Mutating a nanobody against a plasmid stabilization protein

The target is a plasmid stabilization protein from unclassified Desulfobacteraceae, possibly a single domain of it: MRIEITKSAKKDLSDLEQTDRERILRAIFNFREHPETADIRKLKGKPVRWRLRVGVFRIIFEMNQEENIIYILSVRHRKEAYR

The starting nanobody, numbered sequentially along its chain, is: QVQLVESGGGSVQAGGSLRLSCVASGDILDFPLLGWFRQAPGKEREGVAALIWLVGKTYYADSVKGRFTVSLDNAKNTVYLQMNSLKPEDTALYYCAAADGLSRGVYDLEEYDYWGQGTQVTVSA

Every structure and every change in binding described here is a computer prediction, and none is a measurement.

1. We begin by changing the nanobody's leucine 54, in CDR2, to aspartate, and the variant is predicted to bind far worse. Leucine sits among the target's Phe31, Trp50, Phe61 and Met63, whereas with aspartate the complex cannot be placed reliably. Burying a charge among these hydrophobic side chains is probably too costly. The starting design remains our reference, the best so far, on which each new variant is built.

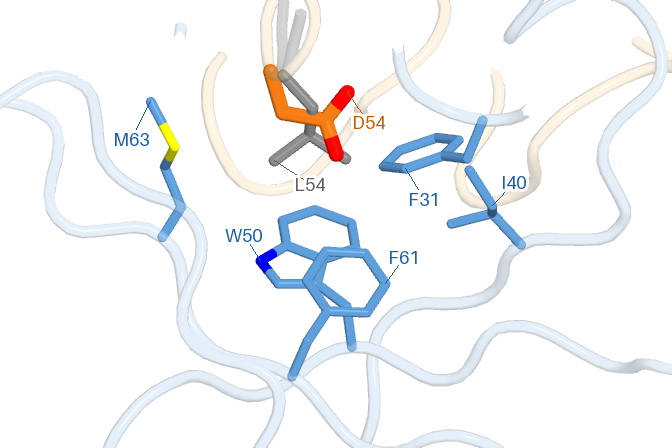
Leucine 54 to aspartate, laid onto the earlier design's pose near Phe31, Trp50, Phe61 and Met63, with the old side chain gray, the new one orange and target residues blue. Dashes in these pictures mark polar contacts in a single prediction; the description keeps to bonds found in a majority of the models.

2. Next door, valine 55 to alanine scores far above the reference. Valine touches the target's Met1, Phe31 and Pro35, and alanine keeps Phe31 and Pro35 while letting go of Met1. A lost contact hardly explains a gain, though the branched valine may be crowding this spot. This variant becomes the reference.

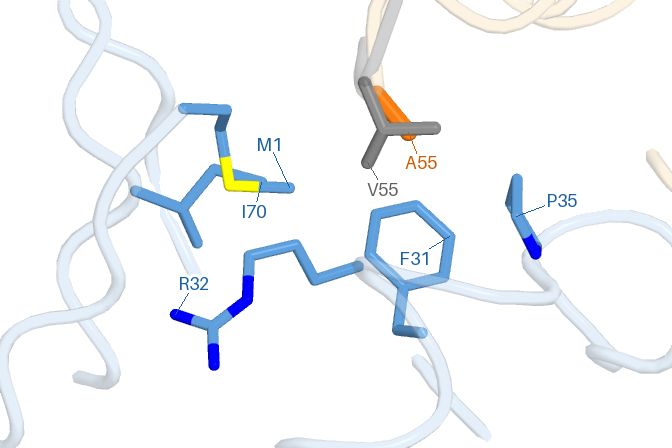
Valine 55 to alanine, with the target's Met1, Phe31 and Pro35.

3. In CDR3, aspartate 100 to glutamate has a positive predicted effect. Both residues only graze the target's Arg41 and Lys42, so the contacts do not account for it. Perhaps the longer side chain brings its negative charge a little nearer those basic residues. We carry Glu100 forward.

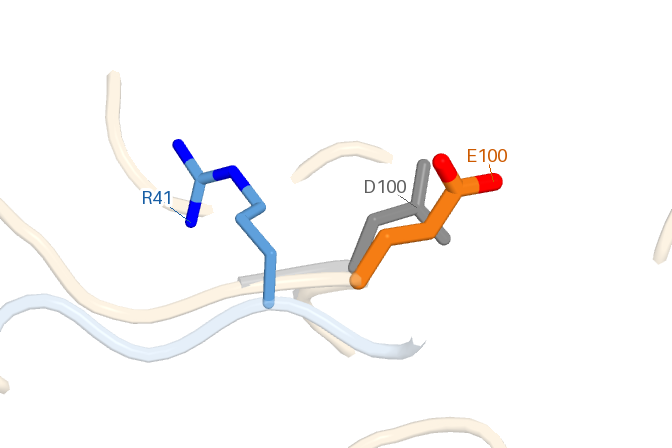
Aspartate 100 to glutamate, beside the target's Arg41.

4. Aspartate 30 to leucine, in CDR1, underperforms by a wide margin in silico. The aspartate rests against the target's Lys42 and forms a salt bridge with it. Leucine cannot pair with a charge, and this variant has no dependable binding geometry, which suggests that the pairing helps hold the nanobody in place. We keep Asp30.

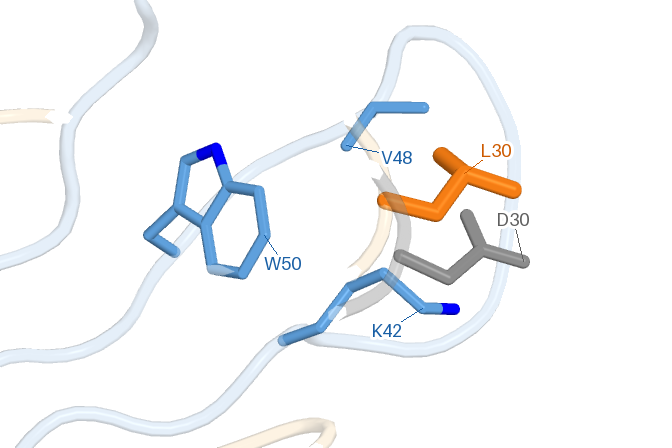
Aspartate 30 to leucine, with the target's Lys42, Val48 and Trp50.

5. Leucine 102 to lysine, in CDR3, is predicted to bind worse. Leucine lies against the target's Glu36, and its backbone hydrogen-bonds to the backbone of Ile40. Lysine keeps both interactions and adds hydrogen bonds to the backbones of the target's Glu36 and Ala38. Those extra bonds may not repay the cost of stripping water from a charged group. The reference is unchanged.

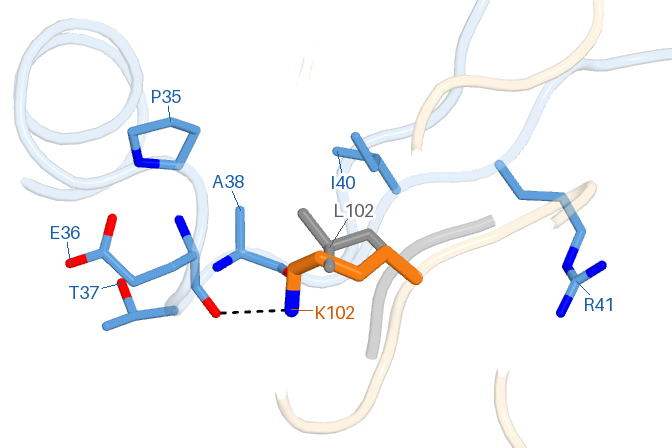
Leucine 102 to lysine, along the target's Pro35, Glu36, Ala38 and Ile40.

6. With tyrosine 59 to lysine, in CDR2, the predicted effect is strongly negative. Tyrosine both leans on the target's Glu36 and hydrogen-bonds to it. Lysine offers the glutamate an opposite charge, yet the position of the nanobody becomes uncertain. It seems that a rigid ring presenting a hydroxyl does something a flexible charged chain cannot, and Tyr59 stays.

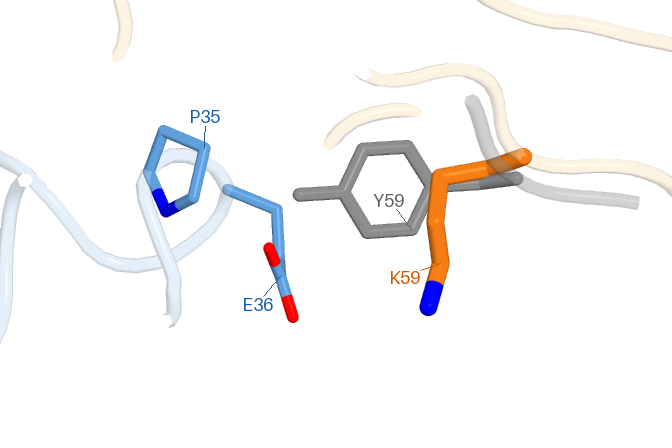
Tyrosine 59 to lysine, next to the target's Pro35 and Glu36.

7. Leucine 54 to phenylalanine scores far below the reference. The ring keeps the target's Phe31 and Met63 and reaches Met1, Pro35, Ile40 and Ile70, but leaves Trp50 and Phe61. Around it, the nanobody's Trp53 loses Trp50 and Ala55 loses Phe31, while Lys57 trades its packing against the target's Glu33 for a hydrogen bond to that residue's backbone. The nanobody's Leu29 gains contact with Gln65. The larger side chain appears to unseat CDR2, so we discard the mutation.

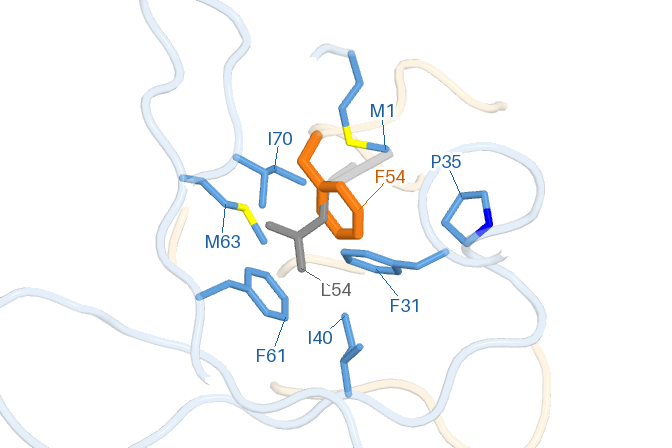
Leucine 54 to phenylalanine, among the target's Met1, Phe31, Pro35, Ile40, Phe61, Met63 and Ile70.

8. Leucine 54 to valine is predicted to bind much worse. Of leucine's partners on the target, only Trp50 remains. The nanobody's Ala55 also slips off Phe31, and its Lys57 stops lying against Glu33. Valine is hydrophobic, but probably too short to fill the pocket. Leucine stays in the reference.

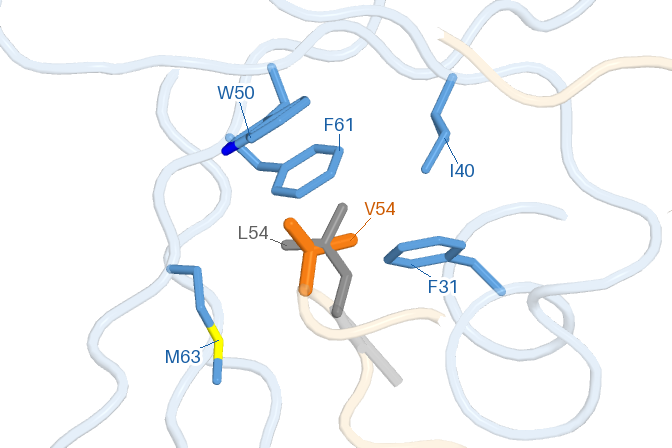
Leucine 54 to valine, with the target's Phe31, Trp50, Phe61 and Met63.

9. Changing leucine 29 to lysine, in CDR1, gives a variant that badly underperforms in silico. In this reference, leucine only brushes the target's Trp50 and Gln65, and lysine actually makes firmer contact with Gln65. The contacts therefore leave the result unexplained. One possibility is that a hydrophobic residue here supports the shape of the loop. We retain Leu29.

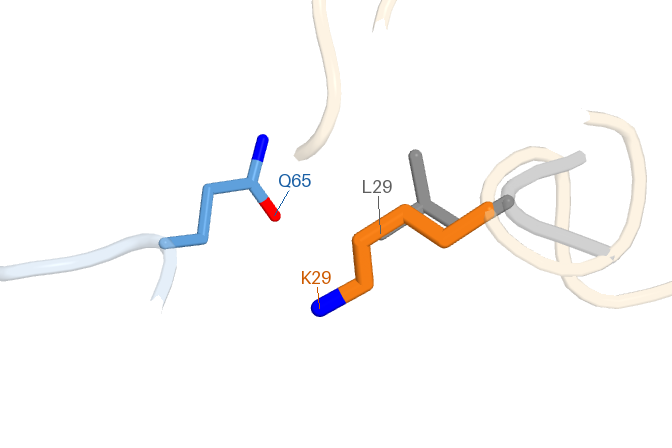
Leucine 29 to lysine, beside the target's Gln65.

10. For leucine 54 to tyrosine, the predicted effect is large and negative. Tyrosine touches the target's Phe31, Pro35, Ile40 and Met63, but gives up Trp50 and Phe61. The nanobody's Pro32 and Trp53 both come away from Trp50, and Ala55 from Phe31. In exchange, its Leu29 meets Gln65, and its Glu100 settles against Lys42 with a hydrogen bond between their backbones. As with phenylalanine, the ring seems to disturb the fit around the pocket, and the reference stands.

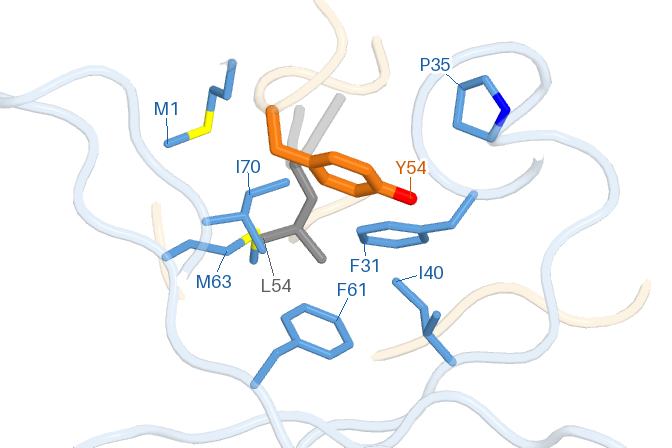
Leucine 54 to tyrosine, among the target's Phe31, Pro35, Ile40, Phe61 and Met63.

11. Leucine 102 to tyrosine outperforms the reference in silico. Tyrosine preserves the contact with the target's Glu36 and the backbone bond to Ile40. It also spreads onto Pro35 and Ile40 and hydrogen-bonds to the backbone of Pro35. Elsewhere, the nanobody's Leu29 engages Gln65, Ser103 meets Asp39, and Glu100 gains a backbone hydrogen bond with Lys42. A broad ring with a neutral polar tip plausibly suits this partly hydrophobic, partly polar surface. This is our new reference.

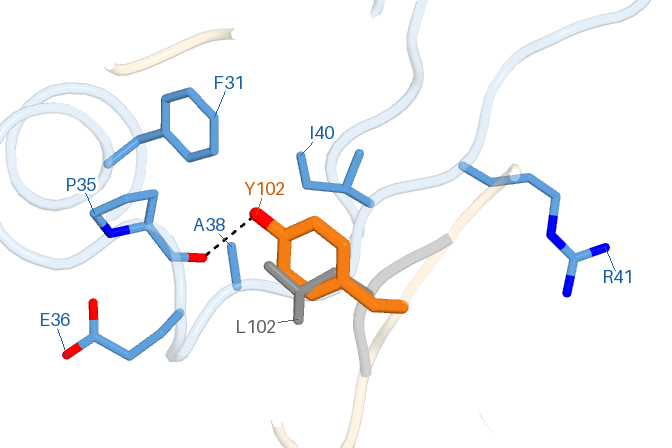
Leucine 102 to tyrosine, with the target's Pro35, Glu36, Ala38 and Ile40.

12. Leucine 29 to phenylalanine scores below that reference. Either side chain rests against the target's Gln65, but with phenylalanine the nanobody's framework residue Asn74 loses its hydrogen bond to the same glutamine. The bulkier ring may disturb the arrangement there, and we leave it behind.

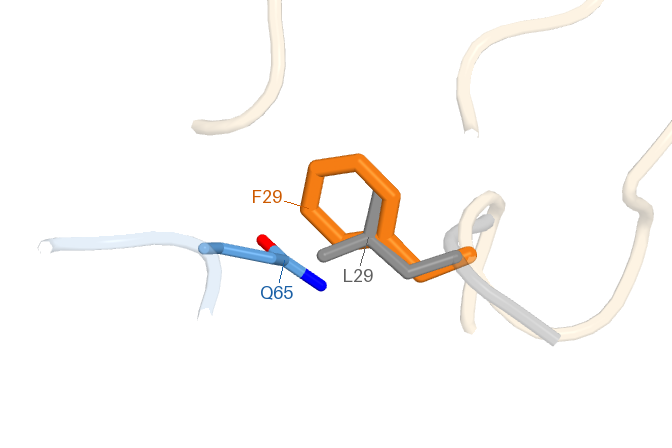
Leucine 29 to phenylalanine, near the target's Gln65.

13. Leucine 54 to tryptophan is predicted to bind far worse. Tryptophan keeps all of leucine's partners and adds the target's Ile40 and Ile70. The nanobody's Glu100 even gains a salt bridge with Lys42, and Lys57 swaps its packing against Glu33 for a bond to that residue's backbone. However, the nanobody's Pro32 loses Ile40, and Asn74 loses its bond to Gln65. The contacts alone do not explain so large a drop, though the pocket may hold this much bulk only under strain. We keep leucine.

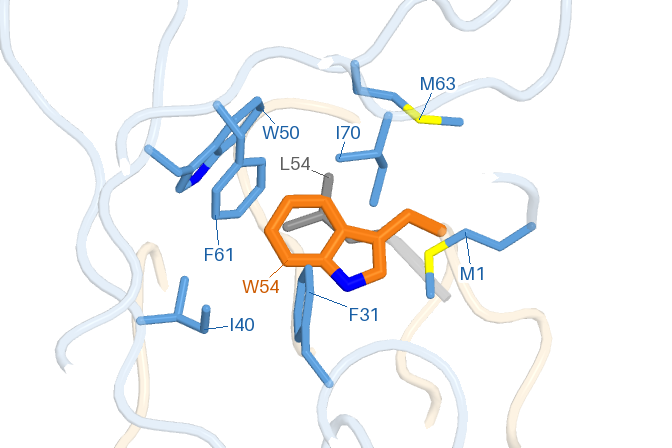
Leucine 54 to tryptophan, among the target's Phe31, Ile40, Trp50, Phe61, Met63 and Ile70.

14. Lysine 57 to tyrosine, in CDR2, falls far below the reference in silico. Lysine lies along the target's Glu33 and Pro35 and forms a salt bridge with Glu33. Tyrosine keeps Pro35 but shifts to Glu36, and the nanobody's Tyr59 loses both its packing and its hydrogen bond there. Its Tyr102 picks up the target's Ala38. The mutation likely costs twice, by removing a charge pair and displacing a useful neighbor, so Lys57 remains.

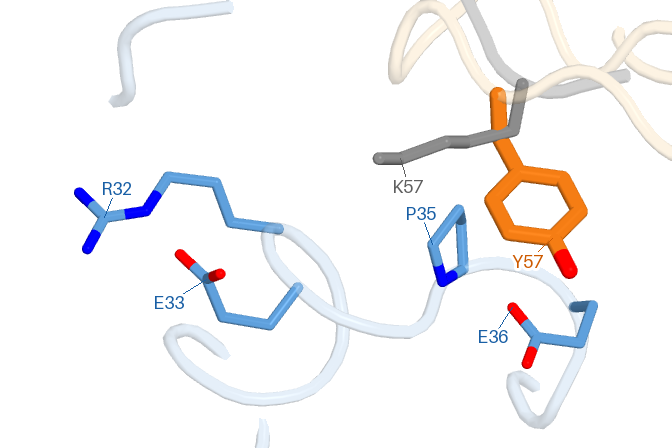
Lysine 57 to tyrosine, with the target's Glu33, Pro35 and Glu36.

15. Serine 103 to arginine, in CDR3, scores about level with the reference. Both residues touch the target's Asp39, and despite the opposite charges, arginine makes no salt bridge with it. This position seems tolerant of a much larger side chain. With nothing gained, we stay with serine.

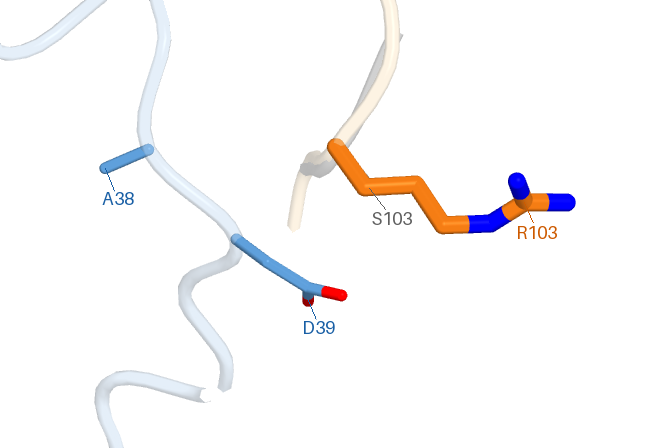
Serine 103 to arginine, beside the target's Ala38 and Asp39.

16. Leucine 29 to valine has a negative predicted effect. Valine still touches the target's Gln65, so the contacts offer no clear reason. The shorter, branched side chain may simply fill the space less well. The reference keeps its leucine.

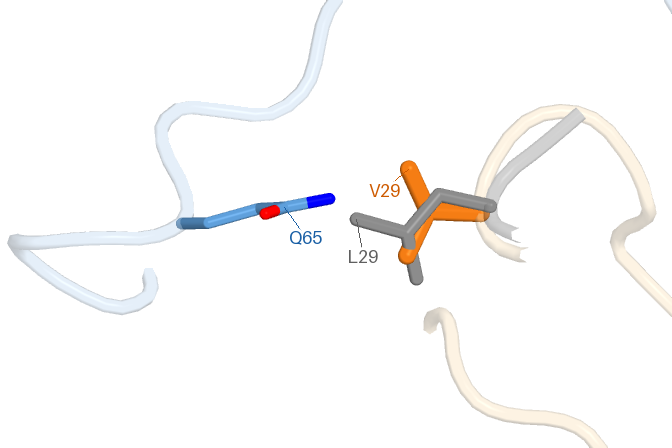
Leucine 29 to valine, next to the target's Gln65.

17. Tyrosine 102 to valine underperforms in silico. Valine maintains contact with the target's Glu36 and Ile40, along with the backbone bond to Ile40. It loses both the packing and the hydrogen bond at Pro35, and the nanobody's Ser103 parts from Asp39. This supports the idea that tyrosine's reach toward Pro35 is valuable, and we hold on to Tyr102.

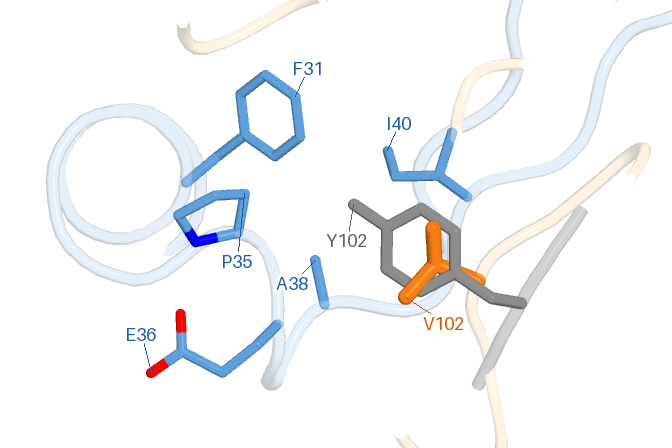
Tyrosine 102 to valine, with the target's Pro35, Glu36, Ala38 and Ile40.

18. With leucine 29 to serine, the nanobody is predicted to bind much worse. Leucine rests against the target's Gln65, while serine only skims Gln65 and Trp50, and the nanobody's Asn74 again loses its hydrogen bond. Serine and lysine each cost more against their references than phenylalanine or valine does, which suggests that hydrophobic character matters here, with leucine the best fit. The reference does not change.

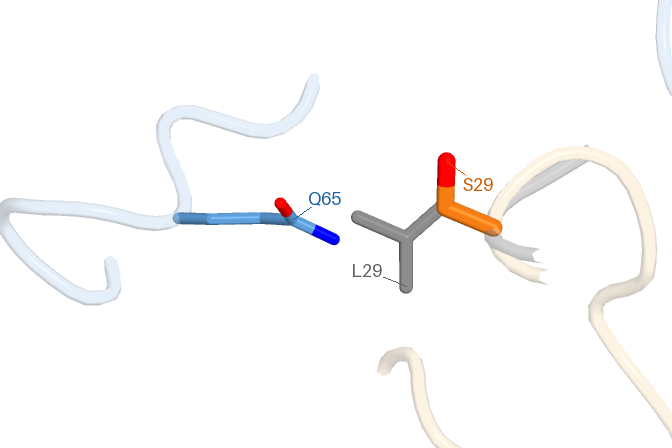
Leucine 29 to serine, near the target's Gln65.

19. Tyrosine 59 to arginine scores far below the reference. Tyrosine's packing and hydrogen bond with the target's Glu36 disappear, and arginine finds no lasting partner. CDR2 appears to slide: Ala55 and Lys57 move onto the target's Glu36, Ile52 loses Pro35, and Leu54 gains Pro35 while leaving Trp50 and Phe61. As with lysine, a positive charge seems no substitute for the ring and its hydroxyl. We keep Tyr59.

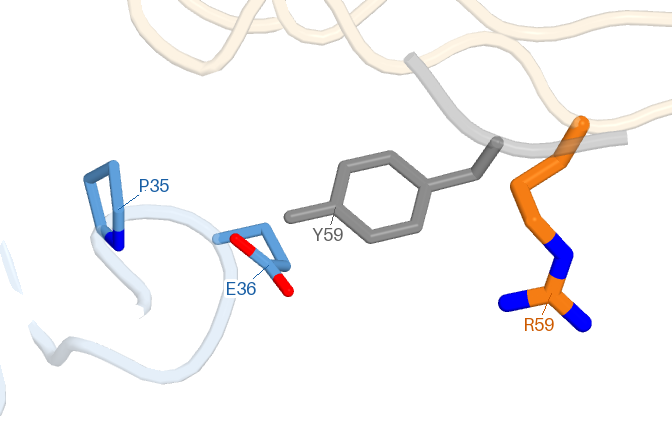
Tyrosine 59 to arginine, with the target's Pro35 and Glu36.

The best design overall is variant 11, which carries valine 55 to alanine, aspartate 100 to glutamate and leucine 102 to tyrosine. It is predicted to bind far better than the starting nanobody, and its interface is modelled with confidence.

Its sequence is: QVQLVESGGGSVQAGGSLRLSCVASGDILDFPLLGWFRQAPGKEREGVAALIWLAGKTYYADSVKGRFTVSLDNAKNTVYLQMNSLKPEDTALYYCAAAEGYSRGVYDLEEYDYWGQGTQVTVSA

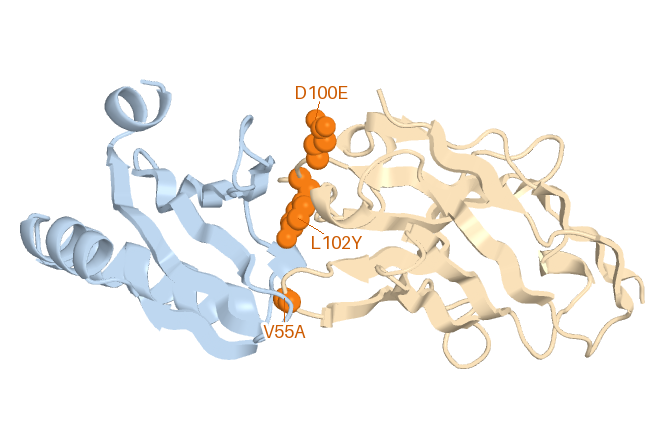
The whole final complex, with the target pale blue, the nanobody pale orange and the side chains that differ from the start as orange spheres.

So what does this target want from a binder? The predictions favor a medium-sized hydrophobic side chain in the pocket formed by its Phe31, Trp50, Phe61 and Met63. Leucine at nanobody position 54 beats every smaller, aromatic or charged alternative tried, and beside it, position 55 does better with alanine than with valine. The nanobody's Pro32, Ile52 and Trp53 also cover the pocket's surroundings, although their importance is untested.

Along the target's stretch from Glu33 to Ile40, the predictions favor lysine at position 57 to pair with Glu33, tyrosine at 59 to hydrogen-bond to Glu36, and tyrosine at 102 to cover Pro35 while its backbone pairs with Ile40. Near the target's Lys42 they favor aspartate at 30 and glutamate at 100, and near Gln65, leucine at 29. Position 103 accepts serine or arginine.

What they advise against is resizing or charging the anchor at 54, making 29 polar, and giving up the charges at 30 and 57. They also discourage placing a basic residue at 59 or 102 just because the target's Glu36 is close. In these models, a side chain that fits and leaves its neighbors in place tends to do better than one that merely touches more of the target.